The target is a bacterial DUF3168 domain-containing protein, possibly a single domain of it.

Target sequence: MTQLSVAQNLYTMLTGSTALMAKIKGVYDVVPENTAGPYIAIGQLQSLRGRLLSDNERAWYADIHIWSSYQGRKEVLEIADLISPVIPPGWFAEELTVIQDPSGWYHGVLTLKGYDR

Starting minibinder sequence: GPPPPSLRDLRDVTATLYDEDDDRVMTIKFNPDGEVERMRAKRSIEGSDGLTVYFSDDDGDVADSFEIDVKGMSPFQIALAVSDELLARRARR

Predicted structure:
């Protein structure tokens, strides 16, 4: 797997969900200027070699950014809930952090973990 | 000794969730308003039907606990349900 192929797969799986796409304005690699919320941006991708006896296994981490203008943290969690069932097979949504941005919007960072297999 | 902390008095609440095997499968940190600020879950939560939830302060002192049926719930639905329960317990008197 490459960073490009991982990003393309995440984009395809997210945009293929009718339920998710009904709740957001779009999924972006580069967020267009003046994009209305809520939306998803695919963020940093990392691959790490396994530290156990199986050195040929690579772990992938992907940050999915959720931006919401709803006043409160609930919409971010609701969008994360719609992402969880459509992530690639063998991937798991491990962590979510939610902060209020200086703009007043809420910014969620959903960390996905997966493996090459 | 000192009384256990009261959930109504805590500003910084953490929920720690354990499965039926007493393995910790999820943590949730709440802001002072009882909204989810951070959550982390292990994959093993996907196989769980019932969890025990402990509300604690930053020192780990348990202020309250309850059991929740999580069959068919995602970790995000669980976090929202635990937030609702926190707020309900803070409001009881």
């Amino acid at each position: 797997m490459t960073q490009l192929s991982v990003a393309q797969n995440l984009y395809t799986m997210l945009t293929g969900s009718t339920a998710l796409m009904a709740k957001i304005k779009g999924v972006y690699d580069v967020v267009p200027e003046n994009t209305a919320g809520p939306y998803i941006a695919i963020g940093q991708l990392q691959s790490l070699r396994g530290r156990l006896l199986s050195d040929n296994e690579r772990a992938w981490y992907a940050d999915i950014h959720i931006w919401s203008s709803y006043q409160g943290r609930k919409e971010v969690l609701e969008i994360a809930d719609l992402i969880s069932p459509v992530i690639p097979p063998g991937w798991f949504a491990e962590e979510l952090t939610v902060i209020q941005d200086p703009s007043g919007w809420y910014h969620g960072v959903l960390t996905l973990k997966g493996y090459d297999r | 000794g000192p009384p256990p902390p009261s959930l109504r008095d805590l500003r910084d609440v953490t929920a720690t969730l354990y499965d039926e095997d007493d393995d910790r499968v999820m943590t949730i940190k709440f802001n002072p308003d009882g909204e989810v600020e951070r959550m982390r879950a292990k994959r093993s939560i996907e196989g769980s039907d019932g969890l025990t939830v402990y509300f604690s302060d930053d020192d780990g002192d348990v202020a309250d606990s309850f059991e929740i049926d999580v069959k068919g719930m995602s970790p995000f639905q669980i976090a929202l349900a635990v937030s609702d329960e926190l707020l309900a317990r803070r409001a009881r008197r």

All structures and binding effects here are model predictions, and experiments might show something different.

The first variant is Gly34Asp, in a binder loop where the glycine makes no steady contact with the target. The edit is a large predicted loss for binding, and the starting design remains the incumbent. The variant has no reliable docked position. Since there is no contact to lose, the cause may lie in the loop itself, as glycine allows backbone angles that are costly for other residues.

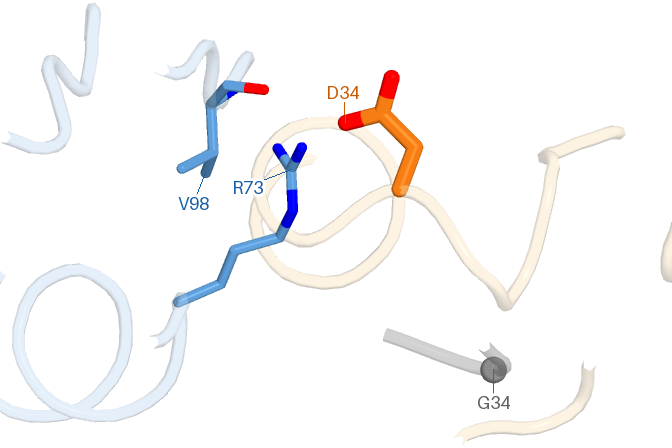
Gly34Asp is overlaid on the earlier design's pose near target Arg73 and Val98, with the old side chain in gray, the new one in orange and target residues in blue. In every panel, a dashed line is a polar contact in that particular model; the text follows the consensus of the predictions, so the two can differ.

In the same binder loop, Glu35Gly replaces a glutamate that packs against target Arg73 and forms a salt bridge with it. With this edit, the target is predicted to find the binder a tighter partner, and the variant becomes the incumbent. Gly35 only grazes Arg73, but binder Asn31 now packs against that arginine. A more pliable loop may settle around Arg73 well enough to outweigh the lost salt bridge.

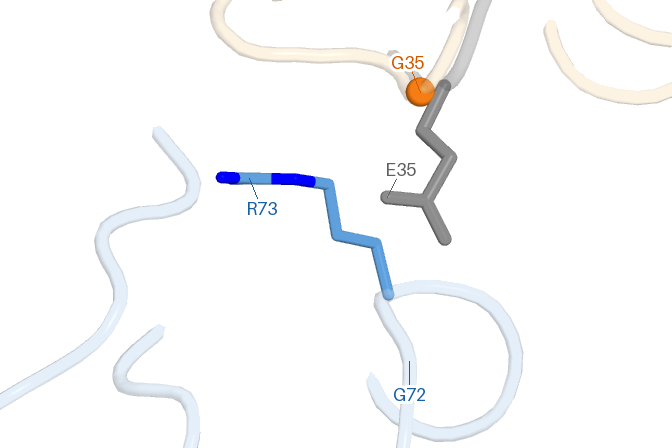
Glu35Gly is shown with target Gly72 and Arg73.

Glu37Gly falls in the binder's third strand, where the glutamate makes a backbone hydrogen bond with target Val98. Its predicted affinity trails that of the incumbent, so it is dropped. Gly37 keeps the same bond, and the contacts therefore do not explain the decline. The glutamate side chain may contribute something less direct, such as a favorable charge near target Arg73.

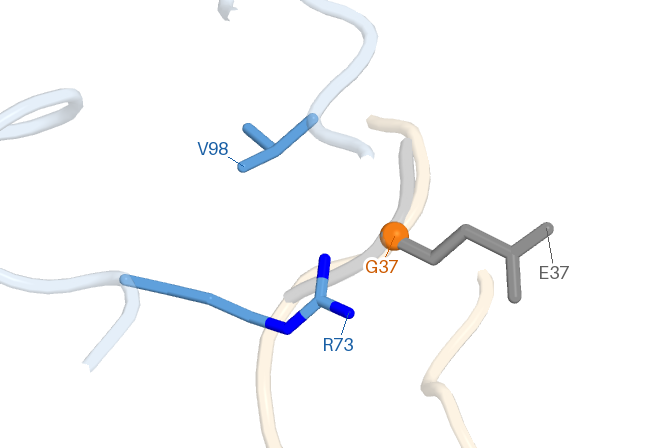
Glu37Gly is shown with target Arg73 and Val98.

Binder Arg43, in the first helix, packs against target Phe92 and hydrogen-bonds to the backbone of target Gly90. What is modeled here is Arg43Pro, and it appears to leave binding about the same, so the incumbent stays. Proline retains the Phe92 contact but cannot donate the hydrogen bond. That bond seems dispensable, and a proline ring is often tolerated near the start of a helix.

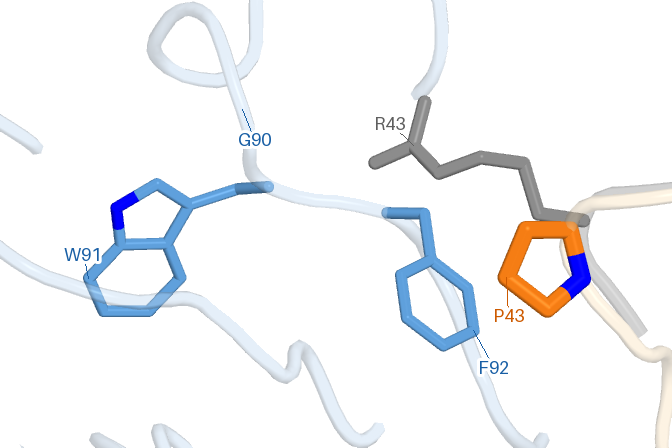
Arg43Pro is shown with target Gly90, Trp91 and Phe92.

Glu46Leu changes another residue of the binder's first helix that rests against target Phe92. Of the incumbent and this variant, the better predicted binder is the incumbent, by a wide margin. Leu46 still packs on Phe92, so the contacts leave the result unexplained. A hydrophobic side chain might seem a natural partner for an aromatic ring, but the glutamate's charge or shape may help hold this part of the binder in place.

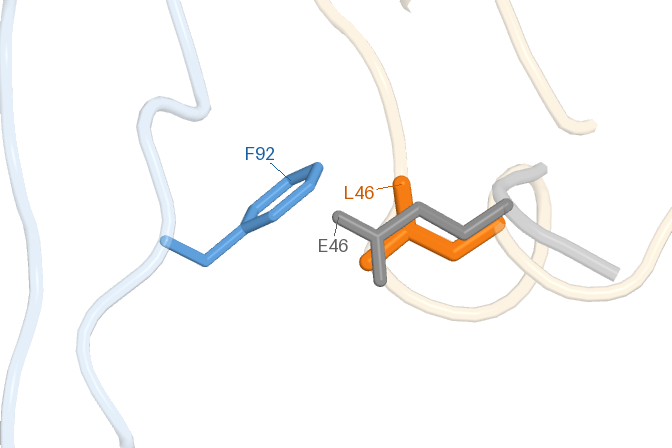
Glu46Leu is shown with target Phe92.

The next edit is Arg43Leu, again replacing the binder arginine that reaches target Gly90 and Phe92. The modeled hold on the target is much looser, and the edit is discarded. No dependable binding pose emerges. Losing the charge and the hydrogen bond cannot be the whole reason, because proline lacks both too. Leucine's branched shape may fit poorly where a flexible arginine or a compact proline can sit.

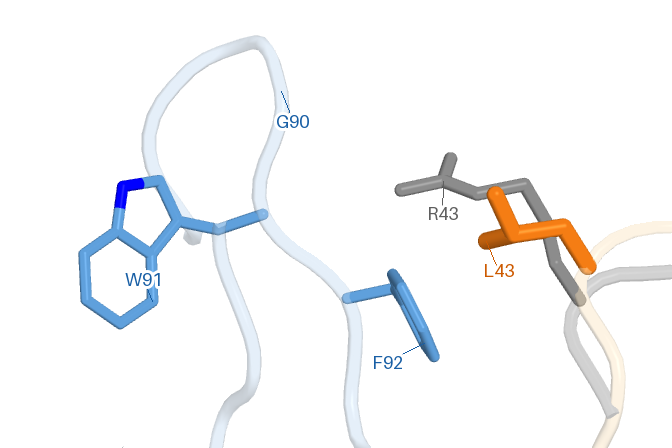
Arg43Leu is shown with target Gly90, Trp91 and Phe92.

Met39Lys alters a residue of the binder's third strand that both packs against target Leu96 and hydrogen-bonds with it, backbone to backbone. This is a heavy loss for predicted binding, and Met39 stays. The variant cannot be placed on the target with confidence. Lysine is about as long as methionine, but it probably brings a charge into a hydrophobic contact, where shedding water is costly.

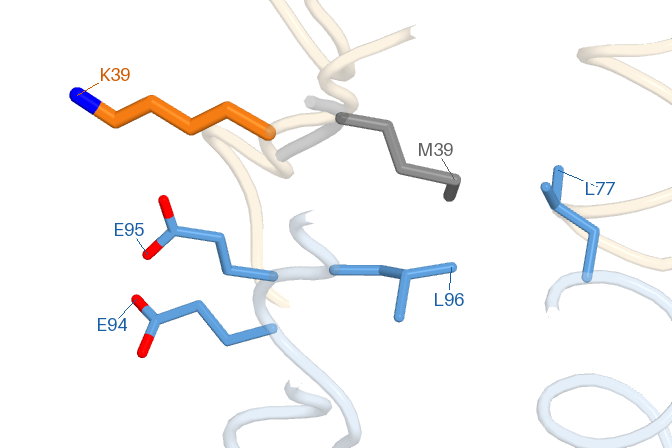
Met39Lys is superimposed on the earlier design's pose, with target Leu77, Glu94, Glu95 and Leu96.

Further along that strand, binder Ala41 packs against target Phe92 and makes a backbone hydrogen bond with target Glu94. If Ala41Pro is engineered into the incumbent, the target is expected to find it a tighter partner. The edit is carried forward, making Glu35Gly/Ala41Pro the incumbent.

Pro41 keeps the Phe92 contact but, having no amide hydrogen, gives up the bond to Glu94. Binder Arg43 also loses its bond to target Gly90. In exchange, binder Asp33 gains a salt bridge with target Arg73, and binder Arg40 packs against target Glu95. Proline may stiffen the end of the strand in a shape that seats the rest of the interface better.

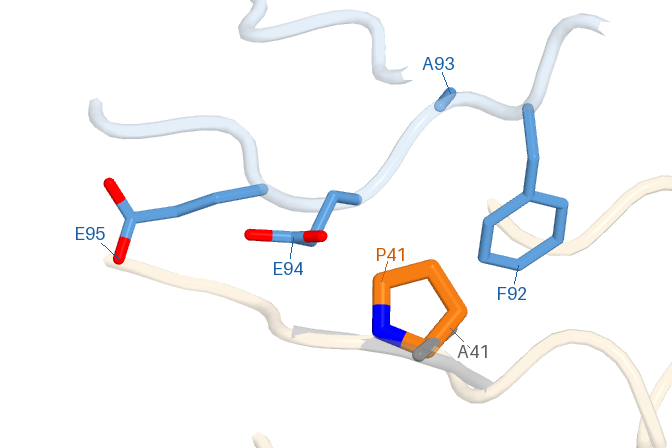
Ala41Pro is shown with target Phe92, Ala93, Glu94 and Glu95.

Arg38Val replaces an arginine in the binder's third strand that lies against target Glu95 and Thr97. The computed affinity falls far short of the incumbent's, and the edit is not kept. The variant finds no well-defined position on the target. Valine generally suits strands, but this polar, partly acidic patch seems to favor arginine's reach and positive charge.

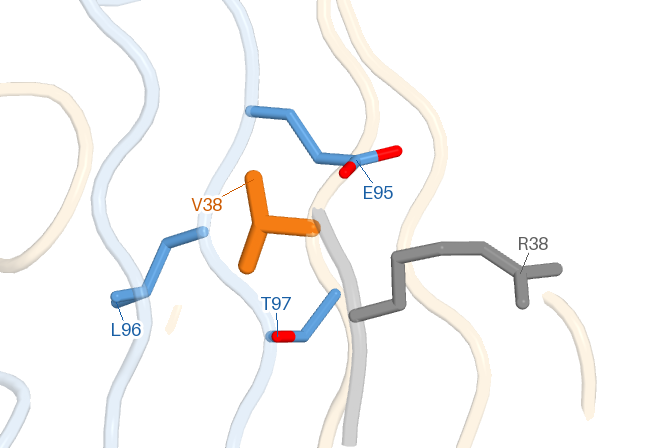
Arg38Val is laid onto the earlier design's pose, with target Glu95, Leu96 and Thr97.

Binder Val36, in the loop just before that strand, packs against Leu77 on a target helix. Modeling Val36Gln suggests that it severely impairs binding, so the incumbent stands. The complex no longer has a trustworthy pose. Glutamine is longer and polar, and is probably a poor substitute for a compact hydrophobic group against leucine.

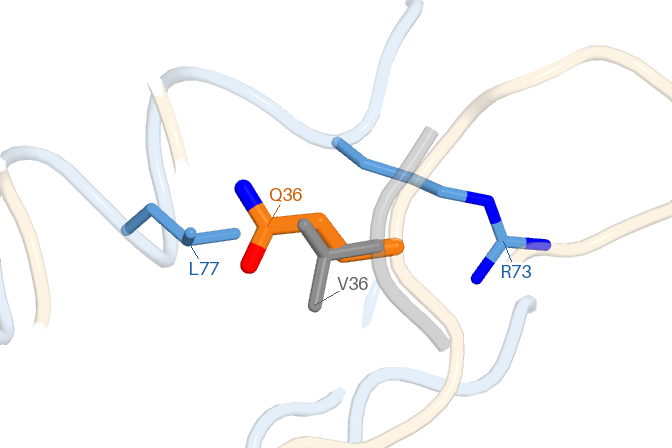
Val36Gln is overlaid on the earlier design's pose, with target Arg73 and Leu77.

Asn31Asp puts a negative charge on the binder loop residue that packs against target Arg73. Between the incumbent and the variant, neither is clearly the better predicted binder, and Asn31 is retained. Asp31 keeps the packing and adds a salt bridge with Arg73, while binder Asp33 loses its own. The arginine appears simply to trade one acidic partner for another.

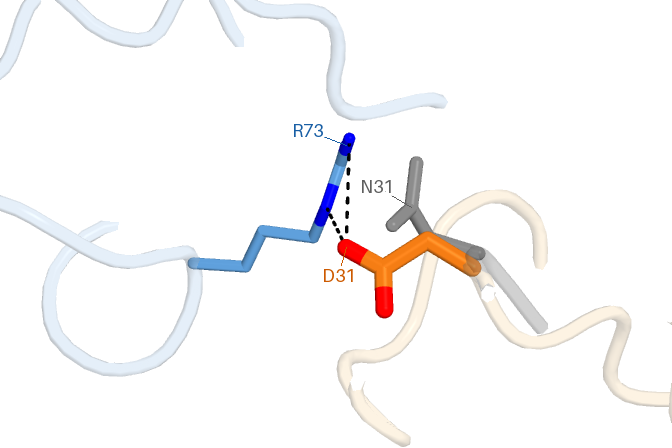
Asn31Asp is shown with target Arg73.

With Val36Ala, the binder side chain that rests on target Leu77 shrinks to a methyl group. The predicted effect is a far weaker grip on the target, and valine stays. The model cannot settle on a bound arrangement. Alanine adds no polarity, so the position seems to need enough bulk to fill the space beside Leu77 as well as hydrophobic character.

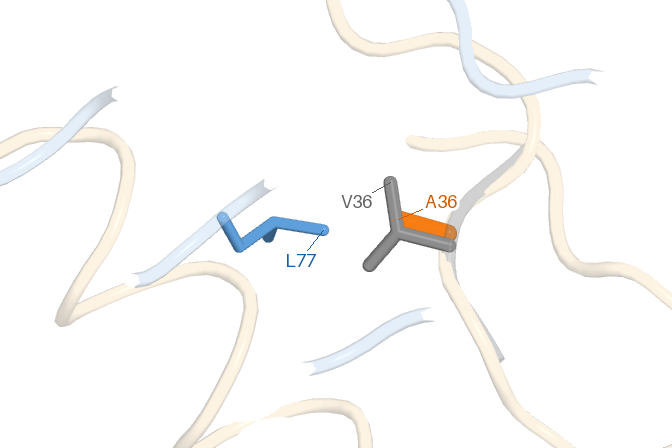
Val36Ala is superimposed on the earlier design's pose, with target Leu77.

Gln77His is in the binder's second helix, where the glutamine packs against target Asp81 and hydrogen-bonds to it. The edit is roughly binding-neutral in the prediction and is not adopted. His77 makes only glancing contact with Asp81, while binder Phe76 gains a contact with target Leu77. Either the new packing offsets the lost bond or that bond contributes little.

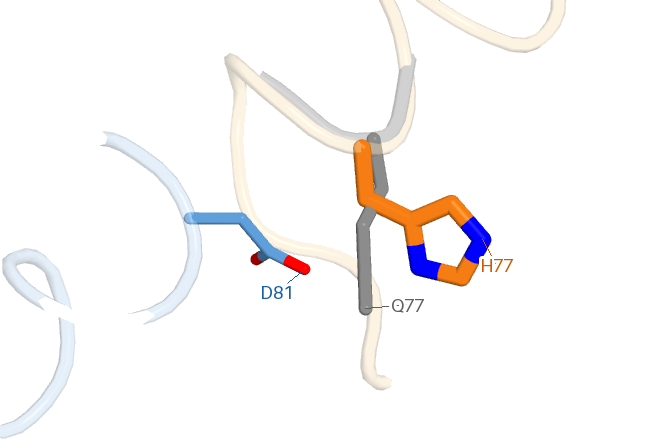
Gln77His is shown with target Asp81.

Glu37Leu revisits the binder strand residue whose backbone pairs with target Val98. The target is predicted to find this variant a looser partner than the incumbent, which is kept. The backbone bond survives with leucine, as it does with glycine, so again the contacts give no explanation. That both a tiny and a bulky uncharged residue fall short suggests that glutamate's charge or polarity matters.

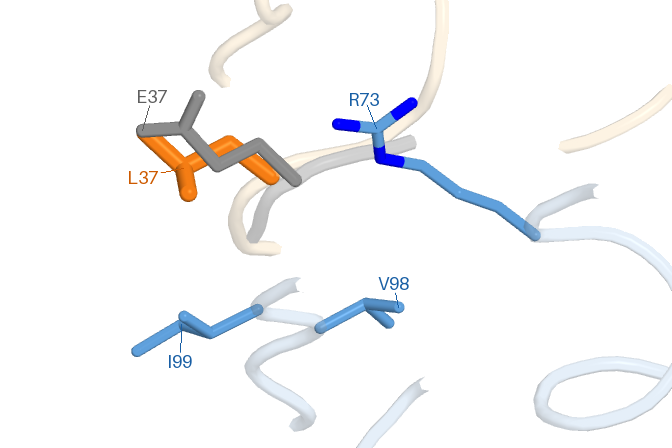
Glu37Leu is shown with target Arg73, Val98 and Ile99.

Arg38Leu puts leucine in place of the binder arginine that packs against target Glu95 and Thr97. Its modeled affinity trails the incumbent's by a long way, and Arg38 remains. As with valine, no convincing docked pose is found. A somewhat longer hydrophobic side chain is no remedy, which supports the idea that this patch needs a long, polar and probably positive partner.

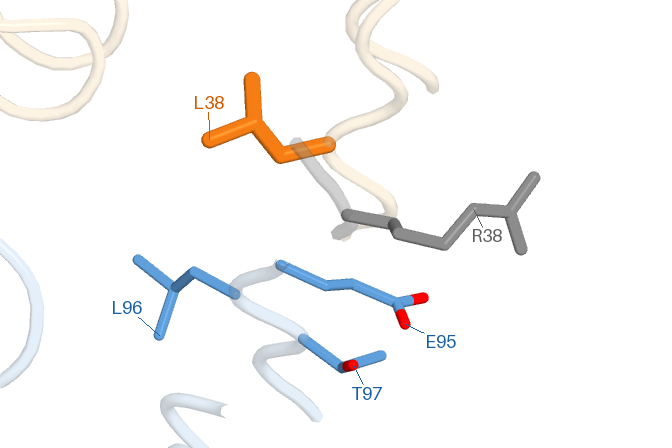
Arg38Leu is shown with target Glu95, Leu96 and Thr97.

Val36Asp swaps the binder valine against target Leu77 for an acid of similar size. In the model it appears to impair binding greatly, and it is set aside. The binder's placement again becomes uncertain. A carboxylate is likely to be costly against leucine, and together with the glutamine and alanine variants this points to a need for both valine's size and its nonpolar surface.

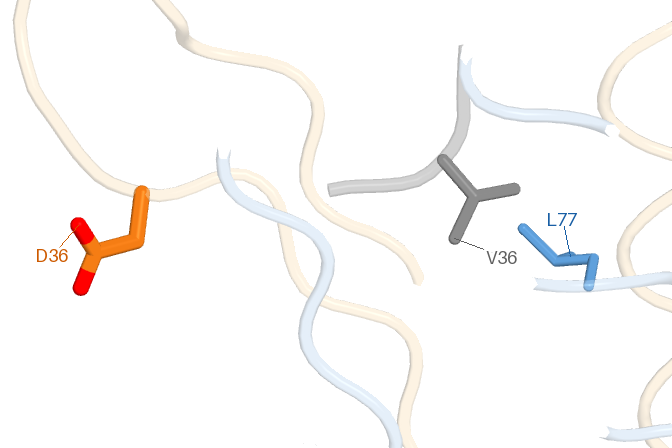
Val36Asp is laid onto the earlier design's pose, with target Leu77.

Binder Asp84, in the second helix, forms a salt bridge with target Lys74, and Asp84Glu lengthens it by one carbon. Neither the variant nor the incumbent stands out as the better predicted binder, so the incumbent is unchanged. Glu84 has no lasting contact with the target. The salt bridge probably adds little, as is common for ion pairs exposed to water.

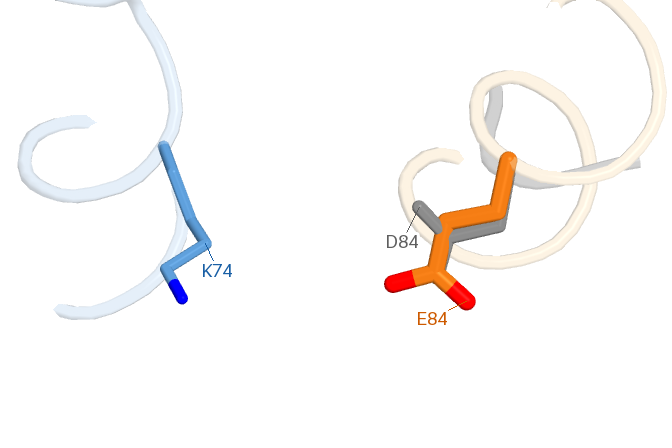
Asp84Glu is shown with target Lys74.

Phe76Gln replaces a ring on the binder's second helix that nestles among target Ala80, Asp81, Ser84, Ala93, Leu96 and Leu110. The computed hold on the target is much looser, and Phe76 is kept. Gln76 still touches Ala80 and Asp81 and hydrogen-bonds to Ser84, but it no longer reaches Ala93, Leu96 or Leu110. Binder Gln77 also loses its packing and hydrogen bond with target Asp81. The new polar bond apparently cannot repay the loss of hydrophobic packing between the target's helix and sheet.

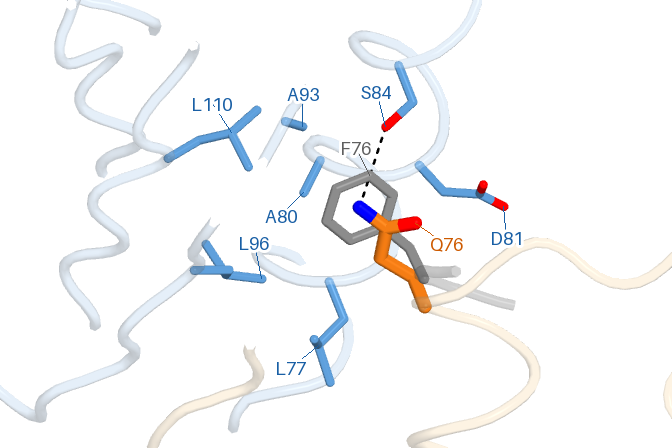
Phe76Gln is shown with target Leu77, Ala80, Asp81, Ser84, Ala93, Leu96 and Leu110.

The best design overall is Glu35Gly/Ala41Pro. It is predicted to bind far better than the starting design, with a confidently modeled interface.

Final sequence: GPPPPSLRDLRDVTATLYDEDDDRVMTIKFNPDGGVERMRPKRSIEGSDGLTVYFSDDDGDVADSFEIDVKGMSPFQIALAVSDELLARRARR

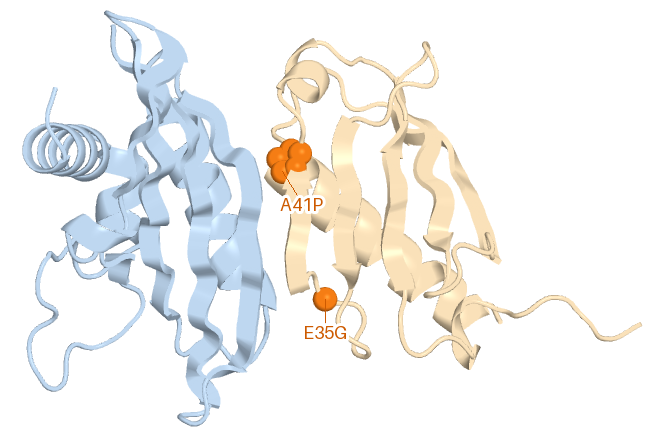
The final complex is shown with the target in pale blue, the binder in pale orange and the side chains that differ from the start as orange spheres.

For this target, the predictions favor a binder that pairs a strand with the backbone at target Leu96 and Val98 and covers the adjoining hydrophobic surface. Binder position 76 calls for a large nonpolar side chain such as phenylalanine, reaching target Ala93, Leu96 and Leu110. Position 39 suits methionine against target Leu96, and position 36 suits valine against target Leu77. The polar or charged replacements tried at these positions are all strongly disfavored, as is shrinking Val36.

Elsewhere, the predictions favor keeping binder Arg38 over target Glu95 and Thr97, along with binder Glu37 and Glu46. Beside target Phe92, they favor proline at binder position 41 and accept arginine or proline at 43. Leucine is best avoided at 37, 38, 43 and 46, so extra hydrophobicity is no general route to better predicted binding.

Near target Arg73, the favored binder loop has glycine at both 34 and 35, and an aspartate at either 31 or 33 can supply the salt bridge. The polar contacts from binder positions 77 and 84 appear negotiable. Both retained edits give up a polar bond of their own while contacts form elsewhere, so the predictions seem to reward a well-seated backbone and intact hydrophobic packing more than any single hydrogen bond or salt bridge.